Side-chain replacements in a nanobody against a DUF559 domain-containing protein

The surface this nanobody covers combines helix faces with neighbouring strands, and mixes small hydrophobic residues, aromatic rings and acidic side chains. It belongs to a DUF559 domain-containing protein from Pseudomonadota. Every structure here, like every gain, loss or tie, is computed rather than measured.

Target sequence: MRHPHRERARRLRREQTPAEARLWARLRGRKLHGAKFRRQVPVGPFIADFLCKDLSLVIEADGGQHGDQEDYDARRTAWLEAEGFQVLRFWNHDVLTEIDTVMEVIGAAVHYAQLARLES

Starting nanobody: QVQLQESGGGLVQAGGSLRLSCTTSGFLFLGLSGSWFRQAPGEEREFVGRIDLVGTRTRYADSVKGRFTISRDNAKNTFYLQMNSLKTEDTAVYYCAAEVTLTKEEYWGQGTQVTVSS

Predicted complex (target, then binder):
């Protein structure tokens, strides 16, 4: 119940959270190593906060919930990974207070994924 | 491939401090999360602690919480384990492990001996 309600709430949301807005400002327009990210992308039963389809890379901003939220996030990540996506999840607090570090981590992940595509 | 090299082990008196280093090479350090494990003779390898990609989320075994601190220095491609208030039961070979977040591949160092004398 709670998990389907959460996904529906994400679908109905017109505006991003402050953390999502901070990330989008850095990701949009191919600013990060030329990678094309889209936001609020339906992927099966889930909505990805940010997706780079070419790299099968999902970026998530998370409110830092524990318990049931951690189980839900683990199941969501497992489903996405089974479908061939790789998931990076950052706490909203880290996005808001450590954005430069978060973007360095995402940039490294993008670069690694681009290199892995060249090797395959 | 990621290569890990621990250093900083040695002999220290109980109550003392020691800092272990785990220097990485052969991969983008920013794509790694880091962990420390330890193994005393005749015992199974024990989780000590973990640090995430950003360096703000850490987790520790109860036996070391409050005494050990994990950190990372991205400019030096290094994970650290600061060990304070050492006890004789902390004597073990300490291993650094790293996980490539995107692939889940794990890499291990060869270990460094820490000996705490009473």

Numbering runs sequentially along each chain, without an antibody scheme. At the start, the binder's CDR1 lies against target Glu104, Ala108 and Tyr112, CDR2 meets Phe90, Trp91, Asp94 and Val105, and CDR3 reaches Gln86, Leu88, Ala109 and Tyr112. Each step is made on the running best and compared with it.

Step 1 puts glycine in place of Leu30, which rests on target Glu104 and Ala108, and aspartate in place of Lys104, which grazes target Glu81. By the score the pair is far inferior, and no reliable binding arrangement emerges. Glycine may give up useful packing and aspartate may repel Glu81, but their effects cannot be separated.

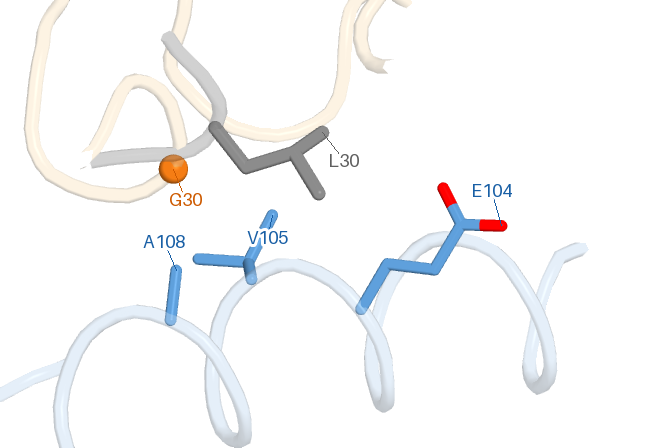
Glycine in place of Leu30, with the old side chain gray, the new residue orange and target Glu104, Val105 and Ala108 blue. Throughout, dashed lines are the polar contacts of just the one model drawn; the text counts only contacts that most of the models share.

Step 2 tries alanine in place of Thr101, a CDR3 residue in faint contact with target Leu88. This is superior by the score and becomes the running best. Alanine touches Leu88 just as faintly, while binder Thr103 stops leaning on target Tyr112, so the contacts do not explain the gain.

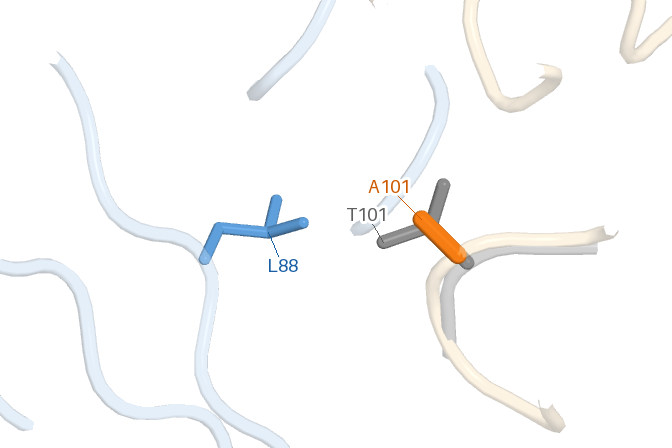
Alanine in place of Thr101, beside target Leu88.

In step 3, phenylalanine goes in place of Leu30, which now lies across target Glu104, Val105 and Ala108. The two designs are about level, and leucine stays. The ring keeps Glu104 and Val105 but loses Ala108, suggesting that there is room for extra bulk but no reward for it.

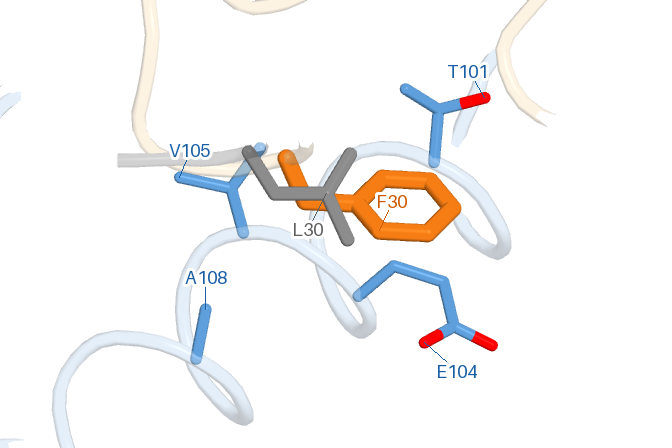
Phenylalanine in place of Leu30, with target Thr101, Glu104, Val105 and Ala108.

Step 4 places tyrosine in place of Val54, which sits in CDR2 against target Phe90 and Asp94. The score rates the variant far inferior. It cannot be placed on the target with confidence, plausibly because a phenol ring is too large for the space valine occupies.

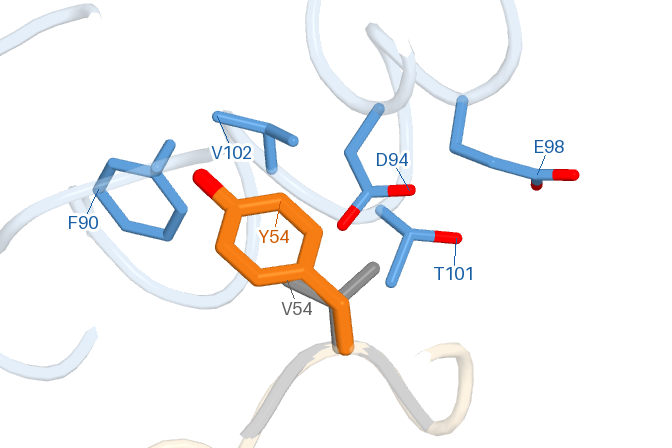
Tyrosine in place of Val54, laid onto the earlier design's pose among target Phe90, Asp94, Glu98, Thr101 and Val102.

Step 5 combines isoleucine in place of Leu30 with histidine in place of Leu53. Both leucines touch target Val105, and Leu30 also meets Glu104 and Ala108. The result is inferior by a wide margin, and its position on the target is uncertain. A polar imidazole may suit the valine poorly, though isoleucine's different branching could also contribute.

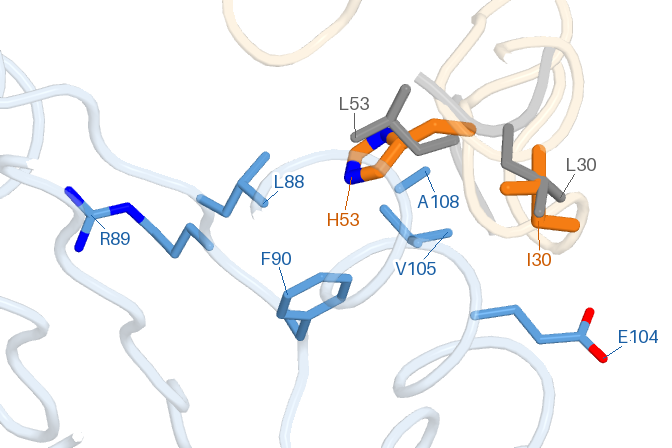
Isoleucine in place of Leu30 and histidine in place of Leu53, near target Leu88, Phe90, Glu104, Val105 and Ala108.

Step 6 has isoleucine in place of Leu28, which brushes target Ala108 and Tyr112, and glutamine in place of Leu53, the partner of target Val105. The score finds this inferior. Ile28 skims only Ala108, Gln53 still meets Val105, and binder Leu102 loses target Leu88. An amide against a hydrophobic patch is a plausible cost, although neither replacement is tested alone.

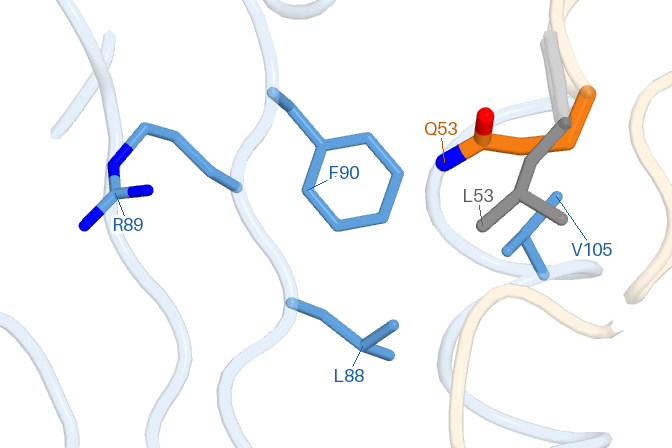
Glutamine in place of Leu53, with target Leu88, Arg89, Phe90 and Val105.

Step 7 puts aspartate in place of Leu28, again altering that light contact with target Ala108 and Tyr112. The variant is far superior by the score, and Asp28 is carried forward with Ala101. It merely grazes Ala108, so direct contacts do not account for the gain. Perhaps a charged group suits this peripheral position better than a greasy one.

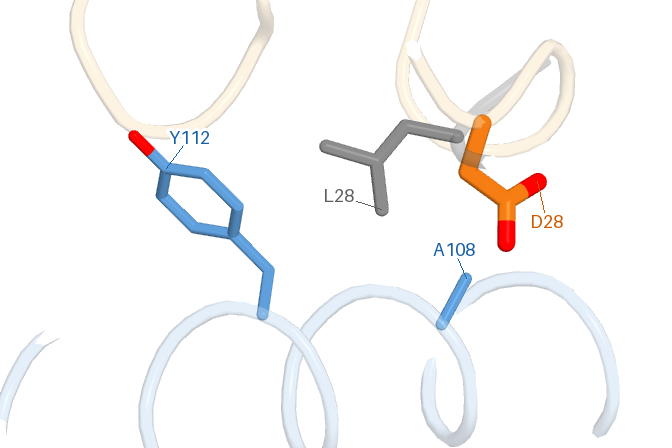
Aspartate in place of Leu28, near target Ala108 and Tyr112.

Step 8 introduces tyrosine in place of Thr56 and histidine in place of Lys104. In the running best, the threonine hydrogen-bonds to target Asp94 and touches Glu98, while the lysine forms a salt bridge with target Glu81. The pair proves far inferior, with no dependable model of the complex. Crowding near Asp94, loss of the charge pair, or both could be responsible.

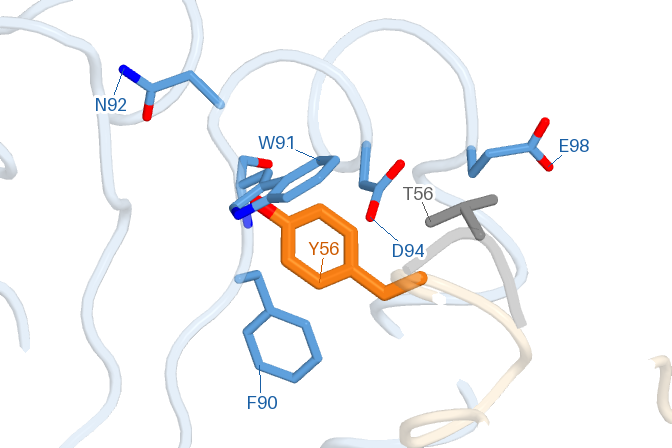
Tyrosine in place of Thr56, laid onto the earlier design's pose beside target Phe90, Trp91, Asp94 and Glu98.

In step 9, proline goes in place of Val100, a CDR3 residue with no consistent target contact. By the score it is far inferior. Proline makes no lasting contact either, but binder Leu30 loses target Ala108. The effect is probably indirect, since proline restricts the backbone and removes an amide hydrogen, which could reshape the loops.

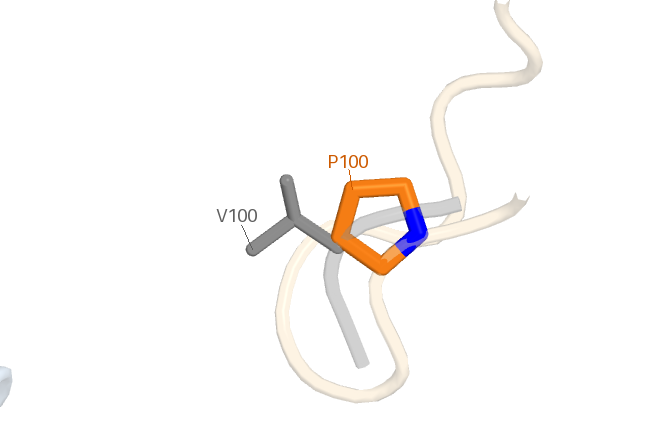
Proline in place of Val100, with no target residue near enough to draw.

Step 10 pairs arginine in place of Leu30, currently on target Glu104 and Ala108, with serine in place of Thr56, which engages target Asp94 and Glu98. This one is inferior to the running best. Arg30 retains only Glu104, and Ser56 keeps the Asp94 hydrogen bond but loses Glu98. Either loss of packing might explain the decline.

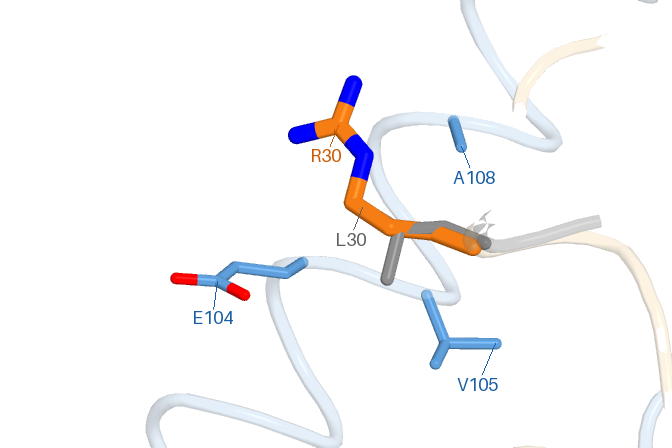
Arginine in place of Leu30, with target Glu104, Val105 and Ala108.

Step 11 uses arginine in place of Thr56, the partner of target Asp94 and Glu98, and isoleucine in place of Leu102. That leucine lies against target Gln86, Leu88, Ala109 and Tyr112, with a backbone hydrogen bond to Gln86. The score puts the combination far below the running best. Ile102 preserves those contacts, while Arg56 touches both acids and forms a salt bridge with Glu98, but loses the Asp94 hydrogen bond. Binder Leu30 also comes off target Ala108. The new charge pair apparently cannot offset the lost interactions or the altered side-chain shapes.

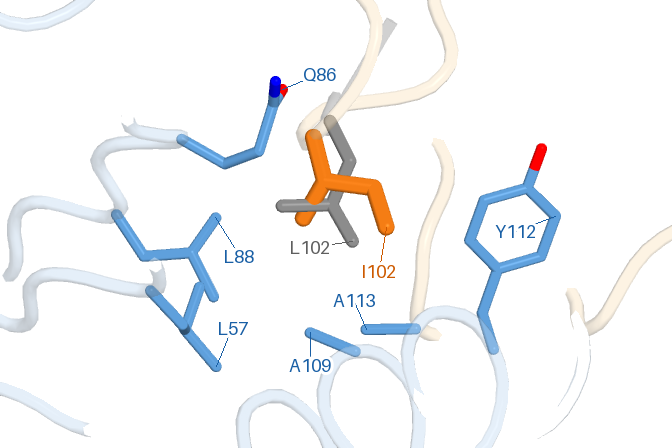
Isoleucine in place of Leu102, among target Leu57, Gln86, Leu88, Ala109 and Tyr112.

Step 12 brings leucine in place of Gly31, which has no regular target contact, and glutamine in place of Arg57, which rests on target Trp91. The design is far superior by the score, and both replacements join the running best. Leu31 covers target Ala108, Ala109 and Tyr112, while Gln57 keeps Trp91 and adds a hydrogen bond to target Asp94. Newly buried hydrophobic surface and the extra polar bond could both help, and neither can take sole credit.

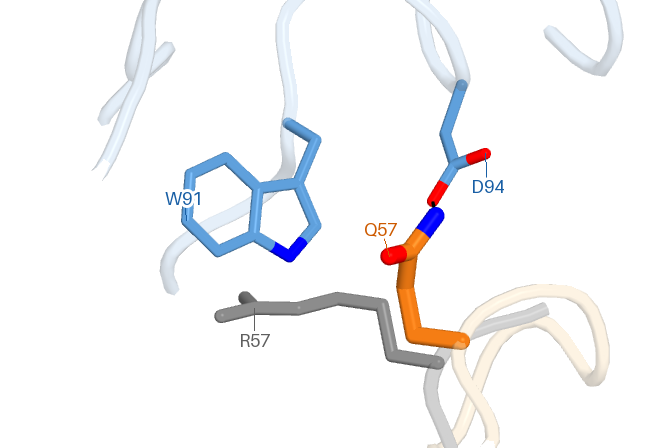
Glutamine in place of Arg57, beside target Trp91 and Asp94.

Step 13 tests glutamate in place of Leu31, on target Ala108, Ala109 and Tyr112. It comes out far inferior and has no trustworthy placement. The likely reason is that a carboxylate must shed water to sit on this patch and finds no positive charge in return.

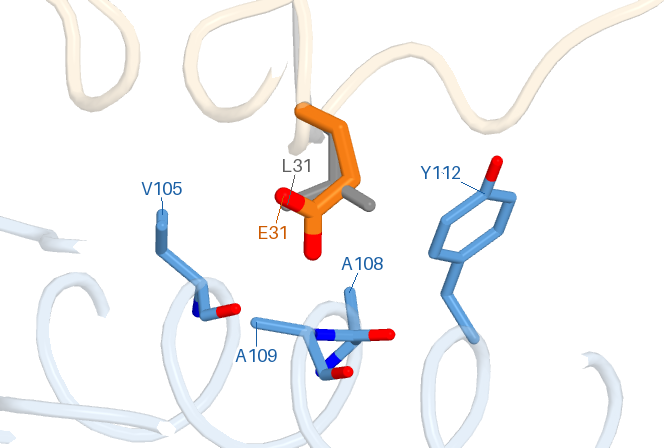
Glutamate in place of Leu31, laid onto the earlier design's pose by target Val105, Ala108, Ala109 and Tyr112.

Step 14 puts histidine in place of Leu102, which spans target Gln86, Leu88, Ala109 and Tyr112. By the score, histidine is inferior. It still touches Gln86 and Tyr112 and hydrogen-bonds to the tyrosine, but gives up Leu88, Ala109 and the backbone bond to Gln86. The new polar contact seems poor compensation for leucine's hydrophobic fit.

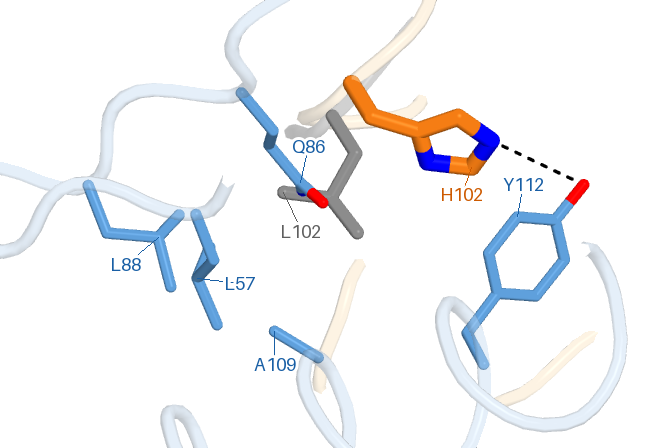
Histidine in place of Leu102, with target Leu57, Gln86, Leu88, Ala109 and Tyr112.

Step 15 combines aspartate in place of Leu31, over target Ala108, Ala109 and Tyr112, with glutamate in place of Asp52, which lies near the like-charged target Asp94. The variant is far inferior, and its binding geometry is unresolved. Aspartate probably suits the nonpolar patch badly, while glutamate retains the negative charge at position 52.

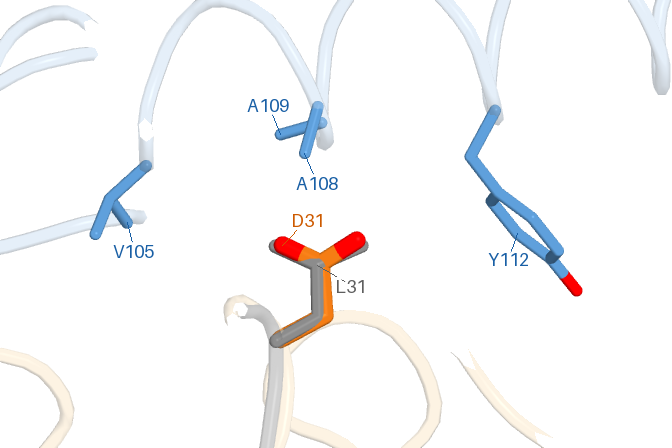
Aspartate in place of Leu31, near target Val105, Ala108, Ala109 and Tyr112.

Step 16 tries aspartate in place of Leu31 alone, against the same target alanines and tyrosine. This too is far inferior by the score, again without a convincing complex. The replacement is therefore enough to cause a large loss, which leaves the effect of glutamate at 52 unknown.

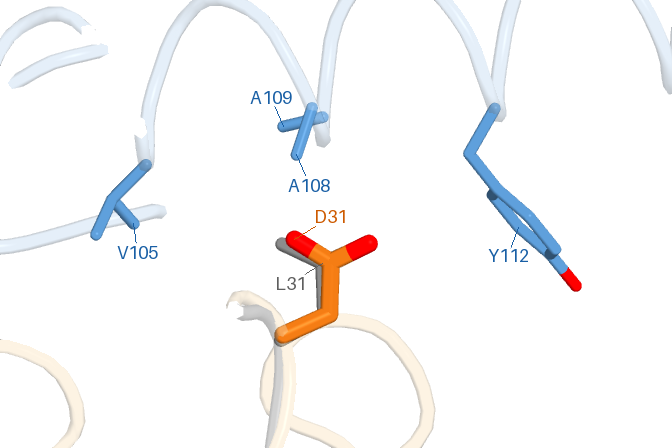
Aspartate in place of Leu31, laid onto the earlier design's pose with target Val105, Ala108, Ala109 and Tyr112.

Step 17 has arginine in place of Leu30, on target Glu104 and Ala108, and isoleucine in place of Val54, now surrounded by target Phe90, Asp94, Glu98, Thr101 and Val102. The score is essentially unchanged, so the running best stands. Each new residue keeps its predecessor's partners. Both seem tolerated in this setting, though opposing effects could be cancelling.

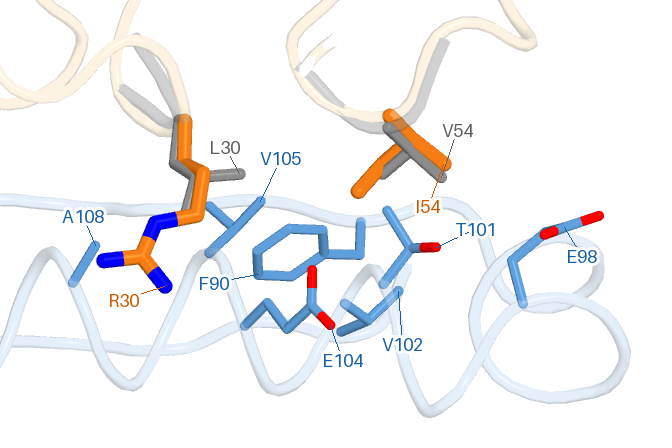
Isoleucine in place of Val54 and arginine in place of Leu30, with target Phe90, Glu98, Val102, Glu104 and Ala108.

Step 18 puts asparagine in place of Leu31, which covers target Ala108, Ala109 and Tyr112. The outcome is far inferior by the score. Asn31 hydrogen-bonds to the backbone of target Val105 and Ala109 and touches both alanines, but loses Tyr112. Since a neutral amide suffers along with both acids, the problem is probably polarity and lost hydrophobic packing more than charge alone.

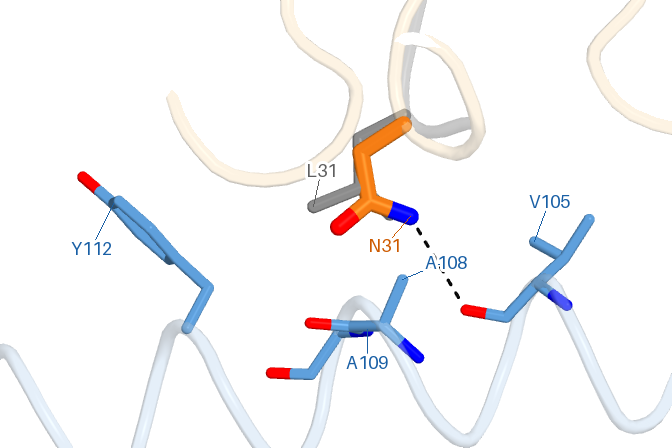
Asparagine in place of Leu31, beside target Val105, Ala108, Ala109 and Tyr112.

The overall best is the design from step 12, which differs from the start by Asp28, Leu31, Gln57 and Ala101. It is far superior to the start by the score, and its interface is predicted with confidence.

Final nanobody: QVQLQESGGGLVQAGGSLRLSCTTSGFDFLLLSGSWFRQAPGEEREFVGRIDLVGTQTRYADSVKGRFTISRDNAKNTFYLQMNSLKTEDTAVYYCAAEVALTKEEYWGQGTQVTVSS

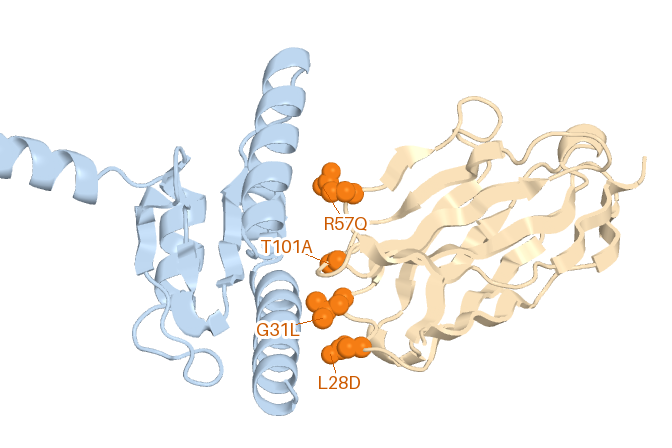
The whole final complex, with the target pale blue, the binder pale orange and side chains that differ from the start as orange spheres.

For this target, the predictions favor aliphatic side chains over its hydrophobic helix face and adjoining strand. Binder Leu31 covers target Ala108, Ala109 and Tyr112, binder Leu53 meets Val105, and binder Leu102 links the helix to Leu88 and Gln86. Binder Phe27 also rests on Tyr112 but is never varied. Position 54 appears to need a compact hydrophobe such as valine or perhaps isoleucine, whereas position 30 can accommodate larger side chains.

Around that core, the favored binder has Thr56 and Gln57 hydrogen-bonding to target Asp94 and Lys104 pairing with target Glu81, although these positions are only changed alongside others. Where contact is light, aspartate is preferred to leucine at 28 and alanine to threonine at 101. The predictions argue against acidic or polar residues at 31, tyrosine at 54, proline at 100 and histidine at 102, and more tentatively against polar residues at 53 and bulky ones at 56. They also discourage trading existing hydrophobic packing for an extra hydrogen bond.